Engineer: A loop phenylalanine stands out at this site on ribonuclease DdI from Dictyostelium discoideum. The target's sequence is: SSKPGDFDFYLFVQQWIYSYCDSQTCIQNKEREAFTIHGLWPENSDGSYPSFCSGPSFNVNAIQDLEDQLNFDWPSLTGPNTDFWTHEFSKHGTCSITGPITDIHDYFATGIKLYTEFNITAALESENIYPSDSNTYKPVDITNAITTHFGGKPGIQCSSGQLSTVAVCIDKNSLSIMDCPDLQGWSCSGSVKFPSTA

The starting design, a 75-residue minibinder, is: MTEKELKEKIRKEIEKLMKIAEFFMDAYVNLGSNEGYHELLKKIFGPENAPDPQKFWHAMVSLHETLNKIEDALE

Backbone model:
């Protein structure tokens, strides 16, 4: 397994429920007009990343005080929330337990804190980019809105011509926003939809 | 075979098994619902012999945990 702490920065990844559920079979949360947390992912500037590092096994009791908030901010769309959190911690959280993140609780608490700080919907609204079933937007307008509002260049992903995923890049030591490097697979081409319905 | 050589041989086999477990752990989330994961399991085991998706995933998590414990003990 990979060694914890051997990475350059975090991708903090949020997904738009309507776009995700248009491309995937969702069993819950599919009618929420929201970005929700996908994960906090150790990443390297060259696009490589550690995964499944040695560390503690996920235990939902470690996050019992956060569970109500995580059910809302970090839900699964396709299965039980606890299975999703187990996966995200097993793959990414185990590699993150160094420096400012010291245990399971810190990992998920950091995700909630970053989610509150980096409200993607508010950033887009500040530049008049709203969910709409009729409007399309240029990817550069989306990334510029986020850059202006948060102070760091994001990555975005699209699925079937729809904005689906936004990542902000987070310095691994300070946990502050930084510019994302140019990462393969984190750009959209052409005009994109930002759907207001599933 | 020396103790070091034996431990290294065991470590290499553990790494292979961990990659298999990680593949199935990833697939549970990456294929979306139990539907996508269940279809993967049907292709591997046959439609009538495919295990329950959630139970199989938990088995892979447990296997991975056990392999990590063995790996740690070899250090």
């Amino acid at each position: 397994s990979s060694k914890p702490g051997d990475f350059d920065f975090y991708l903090f990844v949020q997904q738009w429920i309507y776009s995700y559920c248009d491309s995937q079979t969702c069993i819950q949360n599919k009618e929420r007009e929201a970005f929700t947390i996908h994960g906090l992912w150790p990443e390297n500037s060259d696009g490589s990343y550690p995964s499944f590092c040695s560390g503690p096994s996920f235990n939902v009791n470690a996050i019992q005080d956060l569970e109500d908030q995580l059910n809302f901010d970090w839900p699964s769309l396709t299965g039980p929330n606890t299975d999703f959190w187990t996966h995200e911690f097993s793959k990414h959280g185990t590699c993150s337990i160094t420096g400012p993140i010291t245990d399971i609780h810190d990992y998920f608490a950091t995700g909630i804190k970053l989610y509150t700080e980096f409200n993607i919907t508010a950033a887009l609204e500040s530049e008049n980019i709203y969910p709409s079933d009729s409007n399309t937007y240029k990817p550069v307008d989306i990334t510029n809105a986020i850059t202006t509002h948060f102070g760091g260049k994001p990555g975005i992903q699209c699925s079937s011509g729809q904005l689906s995923t936004v990542a902000v890049c987070i310095d691994k030591n300070s946990l502050s926003i930084m510019d994302c490097p140019d990462l393969q697979g984190w750009s959209c081409s052409g005009s994109v939809k930002f759907p207001s319905t599933a | 075979m020396t103790e070091k050589e034996l431990k290294e041989k065991i470590r290499k086999e553990i790494e292979k098994l961990m990659k298999i477990a990680e593949f199935f752990m990833d697939a549970y989330v990456n294929l979306g619902s139990n539907e996508g994961y269940h279809e993967l399991l049907k292709k591997i085991f046959g439609p009538e012999n495919a295990p329950d998706p959630q139970k199989f995933w938990h088995a892979m998590v447990s296997l991975h945990e056990t392999l990590n414990k063995i790996e740690d003990a070899l250090e």

How do they meet?

Analyst: The structures and binding effects here are all model predictions, and experiments might show something different. The binder's first and third helices meet the target's loop residue Phe52 and a helical stretch carrying Asp83, Thr86, His87 and Lys91. Each step changes the binder and is compared with the incumbent, the best design so far.

Engineer: Take Met25Asn and Tyr28His in helix 1, Gly32Gln in the following loop, and Gln54Leu in helix 3.

Analyst: Met25 touches target Phe52 and His87, Tyr28 and Gln54 hydrogen-bond to target Asp83, and Gly32 grazes target Thr78. The set is predicted to impair binding. No reliable bound arrangement emerges, so the loss of nonpolar packing and hydrogen bonds is only a possible cause.

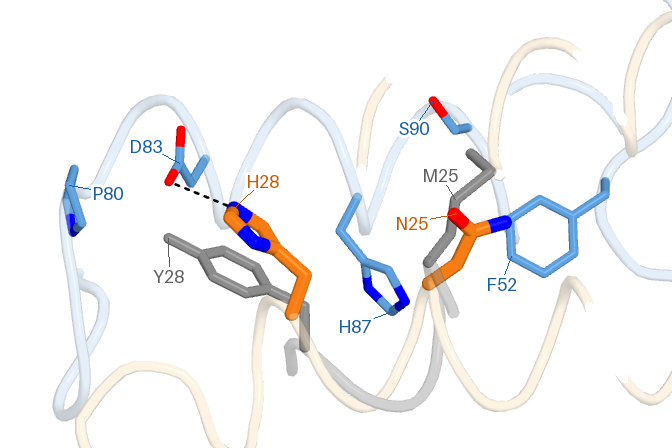
Met25Asn and Tyr28His near target Phe52, Asp83 and His87, with old side chains gray, new ones orange and target residues blue. These views use one predicted model apiece and draw its polar contacts as dashes; the text goes by what most predictions agree on, which may be fewer bonds.

Engineer: What about Glu71Tyr and Asp72Gln, near the end of helix 3?

Analyst: Both original residues brush target Ser54, and Glu71 also brushes target Ser1. This variant is expected to be a weaker binder. Gln72 hydrogen-bonds to Ser54, but binder Met25 loses its packing against target Phe52, and binder Tyr28 leaves target Asp83. Those central losses may outweigh gains at the edges.

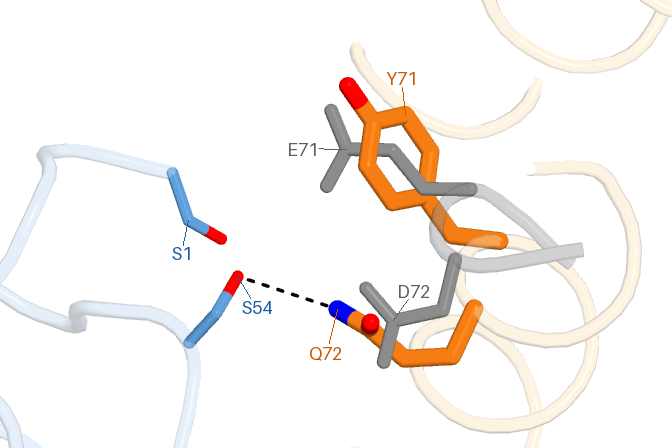
Glu71Tyr and Asp72Gln beside target Ser1 and Ser54.

Engineer: And Asn34Thr, in helix 2?

Analyst: Asn34 only skims target Thr78. The change is expected to reduce affinity. Threonine skims the same residue and contacts appear elsewhere, so the contacts do not explain the result.

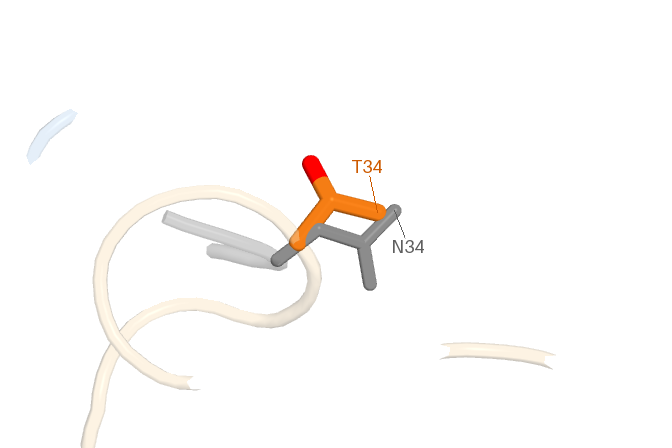
Asn34Thr, with no target residue close enough to draw.

Engineer: How does Gln54Arg fare?

Analyst: Gln54 hydrogen-bonds to target Asp83. Predicted binding is about the same, and the starting design remains the incumbent. Arginine lies against Asp83 and forms a salt bridge, which may only repay the cost of taking both charges out of water.

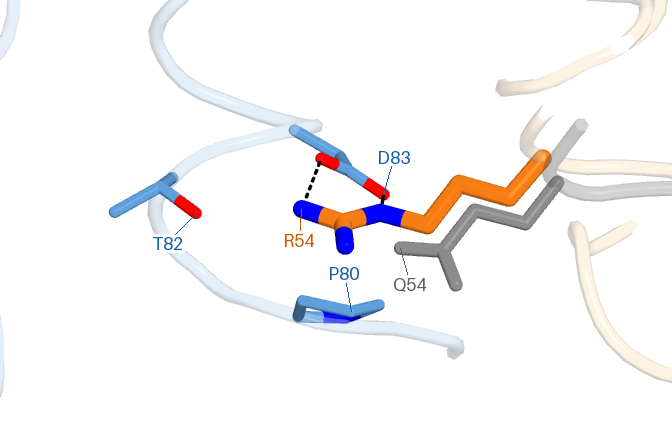
Gln54Arg with target Pro80, Thr82 and Asp83.

Engineer: The next step combines Met25Tyr, Ser33Thr, Glu71Leu and Asp72Tyr.

Analyst: Met25 rests on target Phe52, loop residue Ser33 grazes target Thr78, and the two acids lightly touch target Ser54. The combination is predicted to impair binding severely. The binder cannot be placed with confidence. Tyrosine might be too bulky at position 25, though nothing isolates it from the other changes.

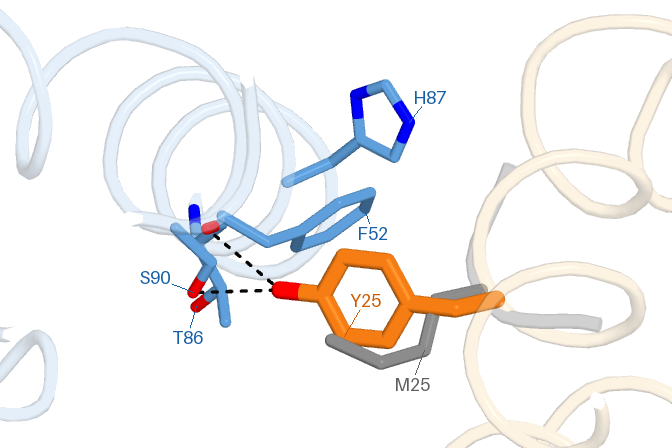
Met25Tyr among target Phe52, Thr86, His87 and Ser90.

Engineer: Suppose Gln54Arg comes with Trp57Phe, also in helix 3.

Analyst: Gln54 bonds to target Asp83, while Trp57 lies across target Asp83 and Thr86. The pair is expected to enhance affinity greatly, and both changes enter the incumbent. Phe57 keeps that packing. Arg54 forms its salt bridge and now also meets target Pro80 and hydrogen-bonds to target Thr82, while binder Val61 reaches Thr86. Since arginine alone makes little difference, Trp57Phe matters, by itself or in partnership. The smaller ring may let the helix settle closer.

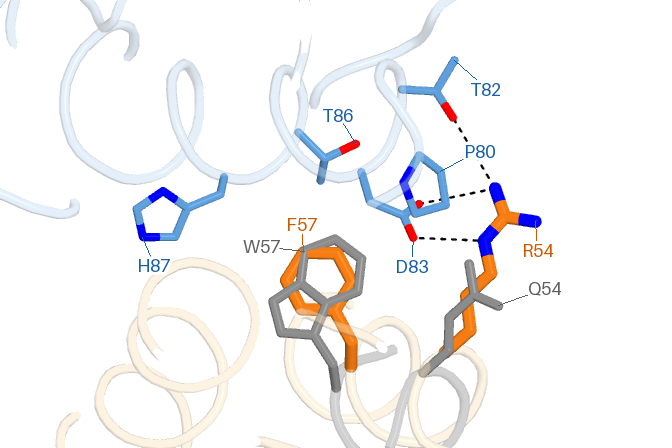
Trp57Phe and Gln54Arg facing target Pro80, Thr82, Asp83 and Thr86.

Engineer: From there, what do Glu22Trp in helix 1 and Glu65Asn in helix 3 do?

Analyst: Glu22 leans on target Phe52, and Glu65 both packs against and hydrogen-bonds to target Ser57. A weaker binder is expected. Trp22 touches Phe52 and target Ser1, and Asn65 keeps only the hydrogen bond. Binder His64 leaves Phe52, and binder Ser33 loses a bond to the backbone of target Thr78. Either the large indole or the shorter asparagine could disturb the fit.

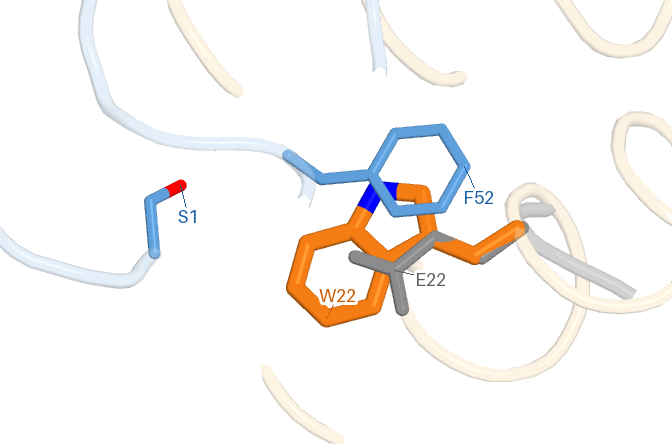
Glu22Trp beside target Ser1 and Phe52.

Engineer: What does Asn34Thr do in this incumbent?

Analyst: Here Asn34 just reaches target Ile27. Expected affinity hardly moves, so the change is not kept. Thr34 grazes target Thr78, while binder Ser33 loses its bond there and binder Val29 leaves target Phe84. The contrast with the earlier step suggests that the effect depends on the surrounding sequence.

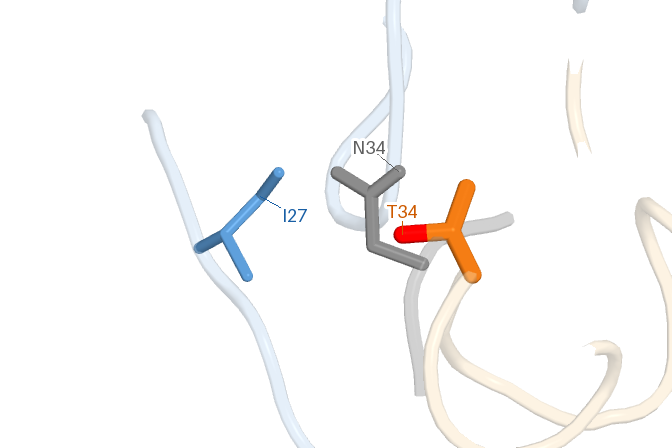
Asn34Thr with target Ile27.

Engineer: Consider Met25Ile and Val29Ile in helix 1, with Asn34Val and Lys43Leu in helix 2.

Analyst: Met25 sits against target Phe52, and Val29 against target Phe84 and His87. Asn34 is marginal, and Lys43 has no lasting contact. Binding is predicted to stay about level, leaving the incumbent in place. Both isoleucines preserve the packing, and binder His58 and Asn68 gain contacts, though Ser33 loses its bond. Modest aliphatic replacements appear to be tolerated against these rings.

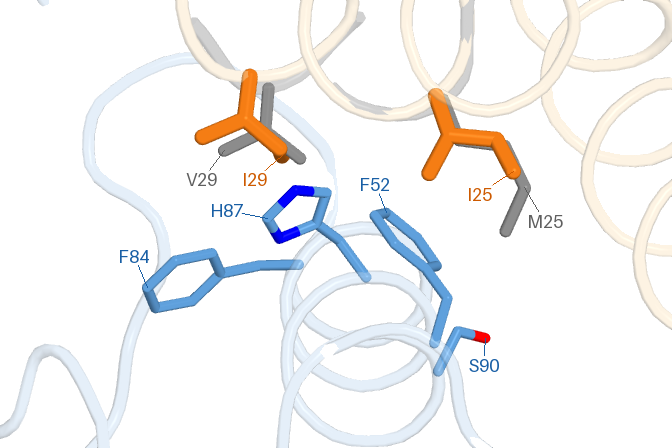
Val29Ile and Met25Ile near target Phe52, Phe84 and His87.

Engineer: And Val29Phe with Asp72Glu?

Analyst: Val29 contacts target Phe84 and His87, while Asp72 brushes target Ser54. These changes are expected to reduce affinity. Phe29 keeps valine's partners and adds target Asp83, Glu72 stays peripheral, and binder Ser33 loses its bond. A ring may crowd position 29, although its effect is not separated from that of Glu72.

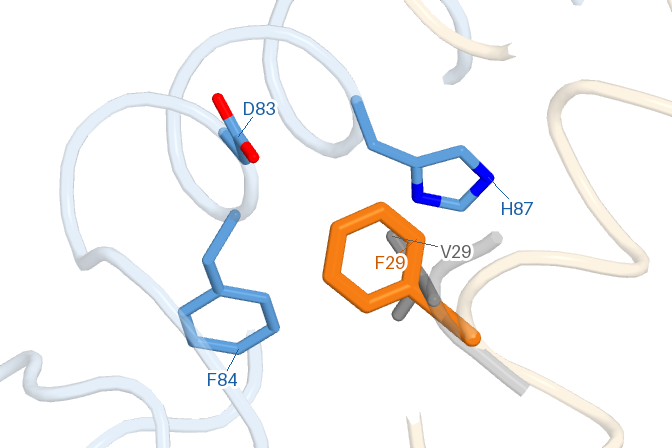
Val29Phe with target Asp83, Phe84 and His87.

Engineer: What happens with Glu22Ile and Arg54Lys?

Analyst: Glu22 touches target Phe52, and Arg54 engages target Pro80, Thr82 and Asp83. This step is predicted to impair binding. Ile22 still meets Phe52, and Lys54 keeps the salt bridge but loses Pro80 and Thr82. Arginine's broad guanidinium group probably spans partners that lysine's amine cannot, though Ile22 may share responsibility.

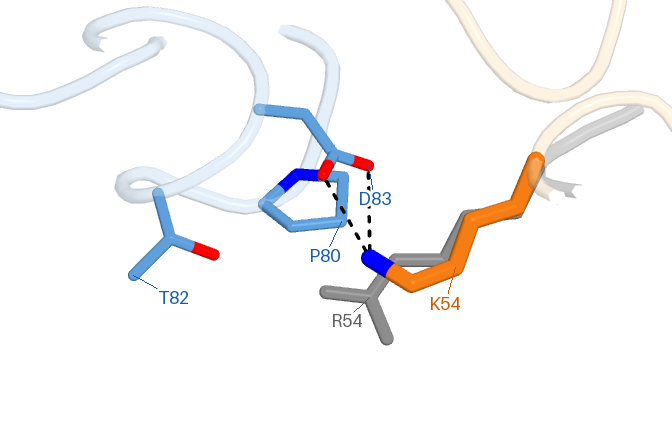
Arg54Lys beside target Pro80, Thr82 and Asp83.

Engineer: How about Met25Ile, Tyr28Phe, Ser33Gly and Leu40Phe?

Analyst: Met25 contacts target Phe52, Tyr28 hydrogen-bonds to target Asp83, and Ser33 to the backbone of target Thr78. Leu40, in helix 2, has no regular target partner. The result is expected to be a weaker binder. Ile25 and Phe28 retain their packing, but both hydrogen bonds vanish with the hydroxyls, and Phe40 adds no contact. Those missing bonds are a plausible cause.

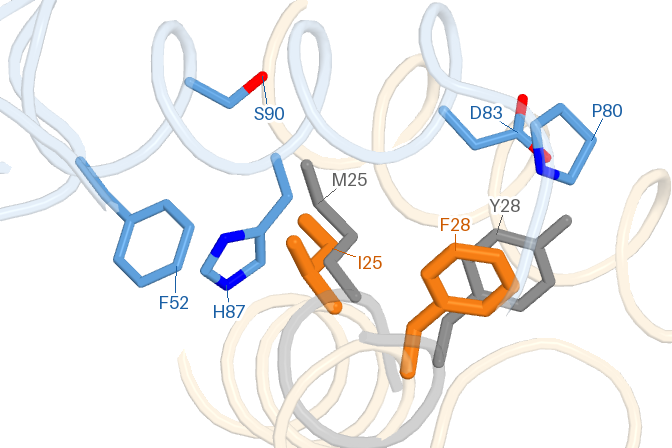
Met25Ile and Tyr28Phe near target Phe52, Asp83 and His87.

Engineer: What if Ser33Gly is paired with Thr66Ile in helix 3?

Analyst: Ser33 bonds to target Thr78, whereas Thr66 makes no consistent contact. The pair is expected to reduce affinity. Gly33 merely grazes Thr78, Ile66 stays off the target, and binder His64 leaves target Phe52. Either lost interaction could matter, and neither change is isolated.

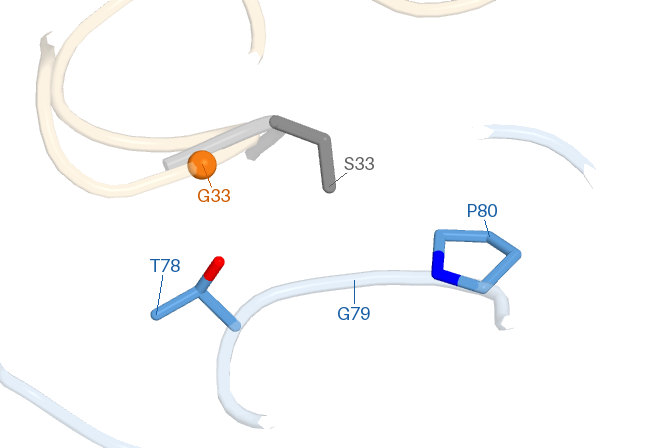
Ser33Gly by target Thr78, Gly79 and Pro80.

Engineer: Now take Met25Ile, Asn30Asp, Ser33Gly and Asn34Thr.

Analyst: Met25 and Ser33 have those same partners, Asn30 in helix 1 has no stable one, and Asn34 skims target Ile27. Together the changes are predicted to improve binding slightly, and all four join the incumbent. Ile25 holds target Phe52, Gly33 gives up the hydrogen bond, and Thr34 brushes target Thr78, Gly79 and Pro80. Binder His58 gains target Thr86, and binder Asn68 gains target Ser54. A small repositioning may offset the lost bond, but the credit belongs to the group.

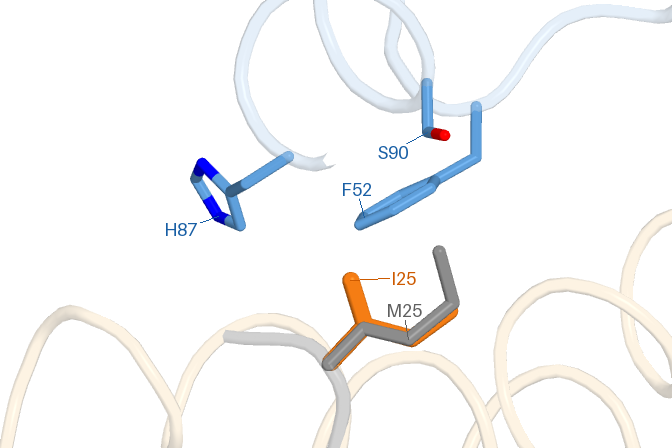
Met25Ile among target Phe52, His87 and Ser90.

Engineer: What does Gly32Leu do in the loop?

Analyst: Gly32 lightly touches target Gln24 and Thr78. Predicted affinity is essentially unchanged, so glycine stays. Leucine finds no lasting partner. Binder Asp30 forms a salt bridge with target Lys91 but also nears the negative target Glu88, so attraction and repulsion may cancel.

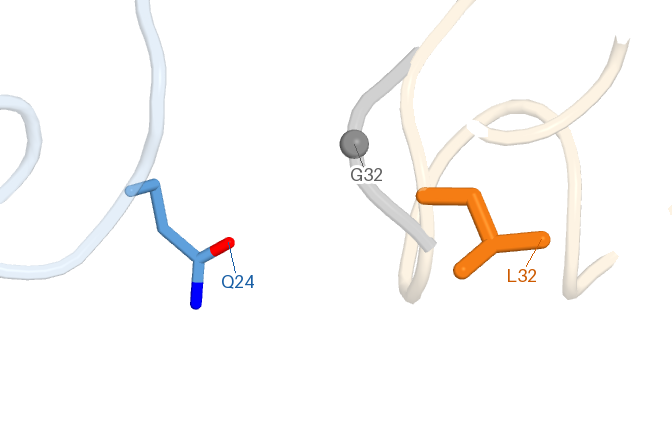
Gly32Leu with target Gln24.

Engineer: And Met18Phe with Glu22Ala, both in helix 1?

Analyst: Met18 grazes target Ser1, and Glu22 lies against target Phe52. Neither a stronger nor a weaker binder is expected, and the incumbent stands. Phe18 packs against Ser1 and Ala22 still reaches Phe52, although binder Asp26 loses that ring. Packing at position 22 may need little beyond the base of the side chain.

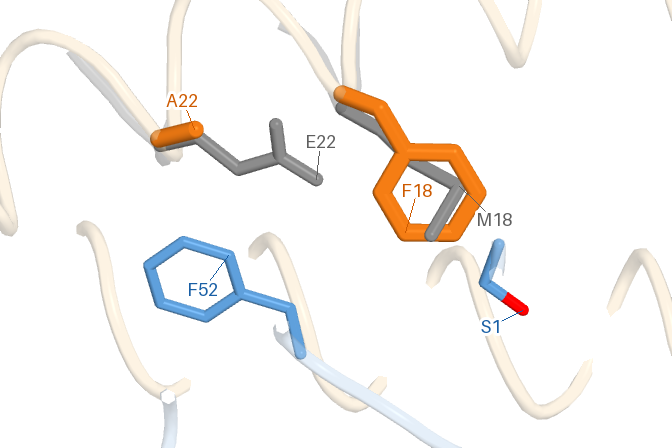
Glu22Ala and Met18Phe beside target Ser1 and Phe52.

Engineer: What about Met18Lys?

Analyst: Met18 has only that glancing contact with target Ser1. The change is expected to enhance affinity slightly and is kept. Lysine is just as peripheral, and binder Asn68 and Glu71 lose hydrogen bonds to Ser1, so the contacts offer no explanation. A charged side chain may simply suit this edge position.

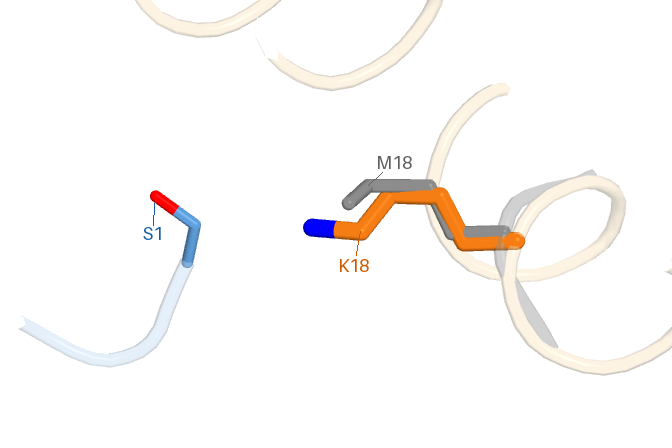
Met18Lys near target Ser1.

Engineer: Which design comes out best overall?

Analyst: The one carrying Met18Lys, Met25Ile, Asn30Asp, Ser33Gly, Asn34Thr, Gln54Arg and Trp57Phe. It is expected to be a much stronger binder than the start, and its interface is confidently modelled. Its sequence is: MTEKELKEKIRKEIEKLKKIAEFFIDAYVDLGGTEGYHELLKKIFGPENAPDPRKFFHAMVSLHETLNKIEDALE

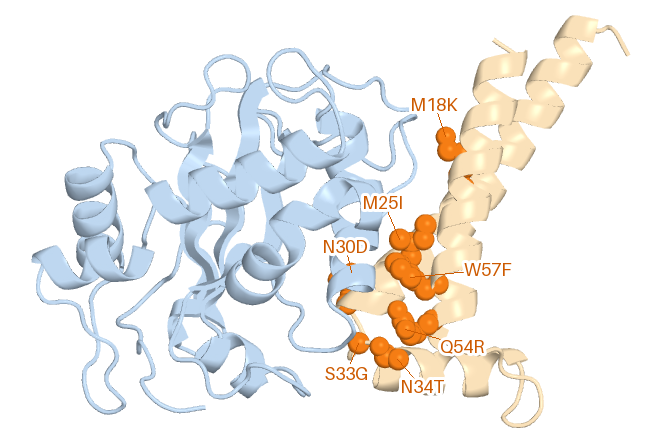
The whole final complex, with the target pale blue, the binder pale orange and side chains that differ from the start as orange spheres.

Engineer: So what does this target want from a binder?

Analyst: The predictions most clearly favor arginine at binder position 54 together with phenylalanine at 57. That places a broad positive group by target Asp83 and Pro80, and a compact ring over target Asp83, Thr86 and His87. Binder Tyr28 and His58 add hydrogen bonds to Asp83, and binder Val61 covers Thr86.

Around target Phe52 and His87, they favor moderate nonpolar side chains: methionine or isoleucine at binder position 25, and valine or isoleucine at 29. Binder Glu22, Asp26 and His64 help surround Phe52. Polar contacts complete the interface, including a salt bridge from binder Asp26 to target Lys91 and a hydrogen bond from binder Glu65 to target Ser57.

The predictions disfavor designs with large aromatics at binder positions 22, 25 or 29, lysine in place of Arg54, or a replacement for Tyr28, although each warning comes from combined changes. They also caution against adding contacts at the rim while loosening those with target Phe52 and Asp83.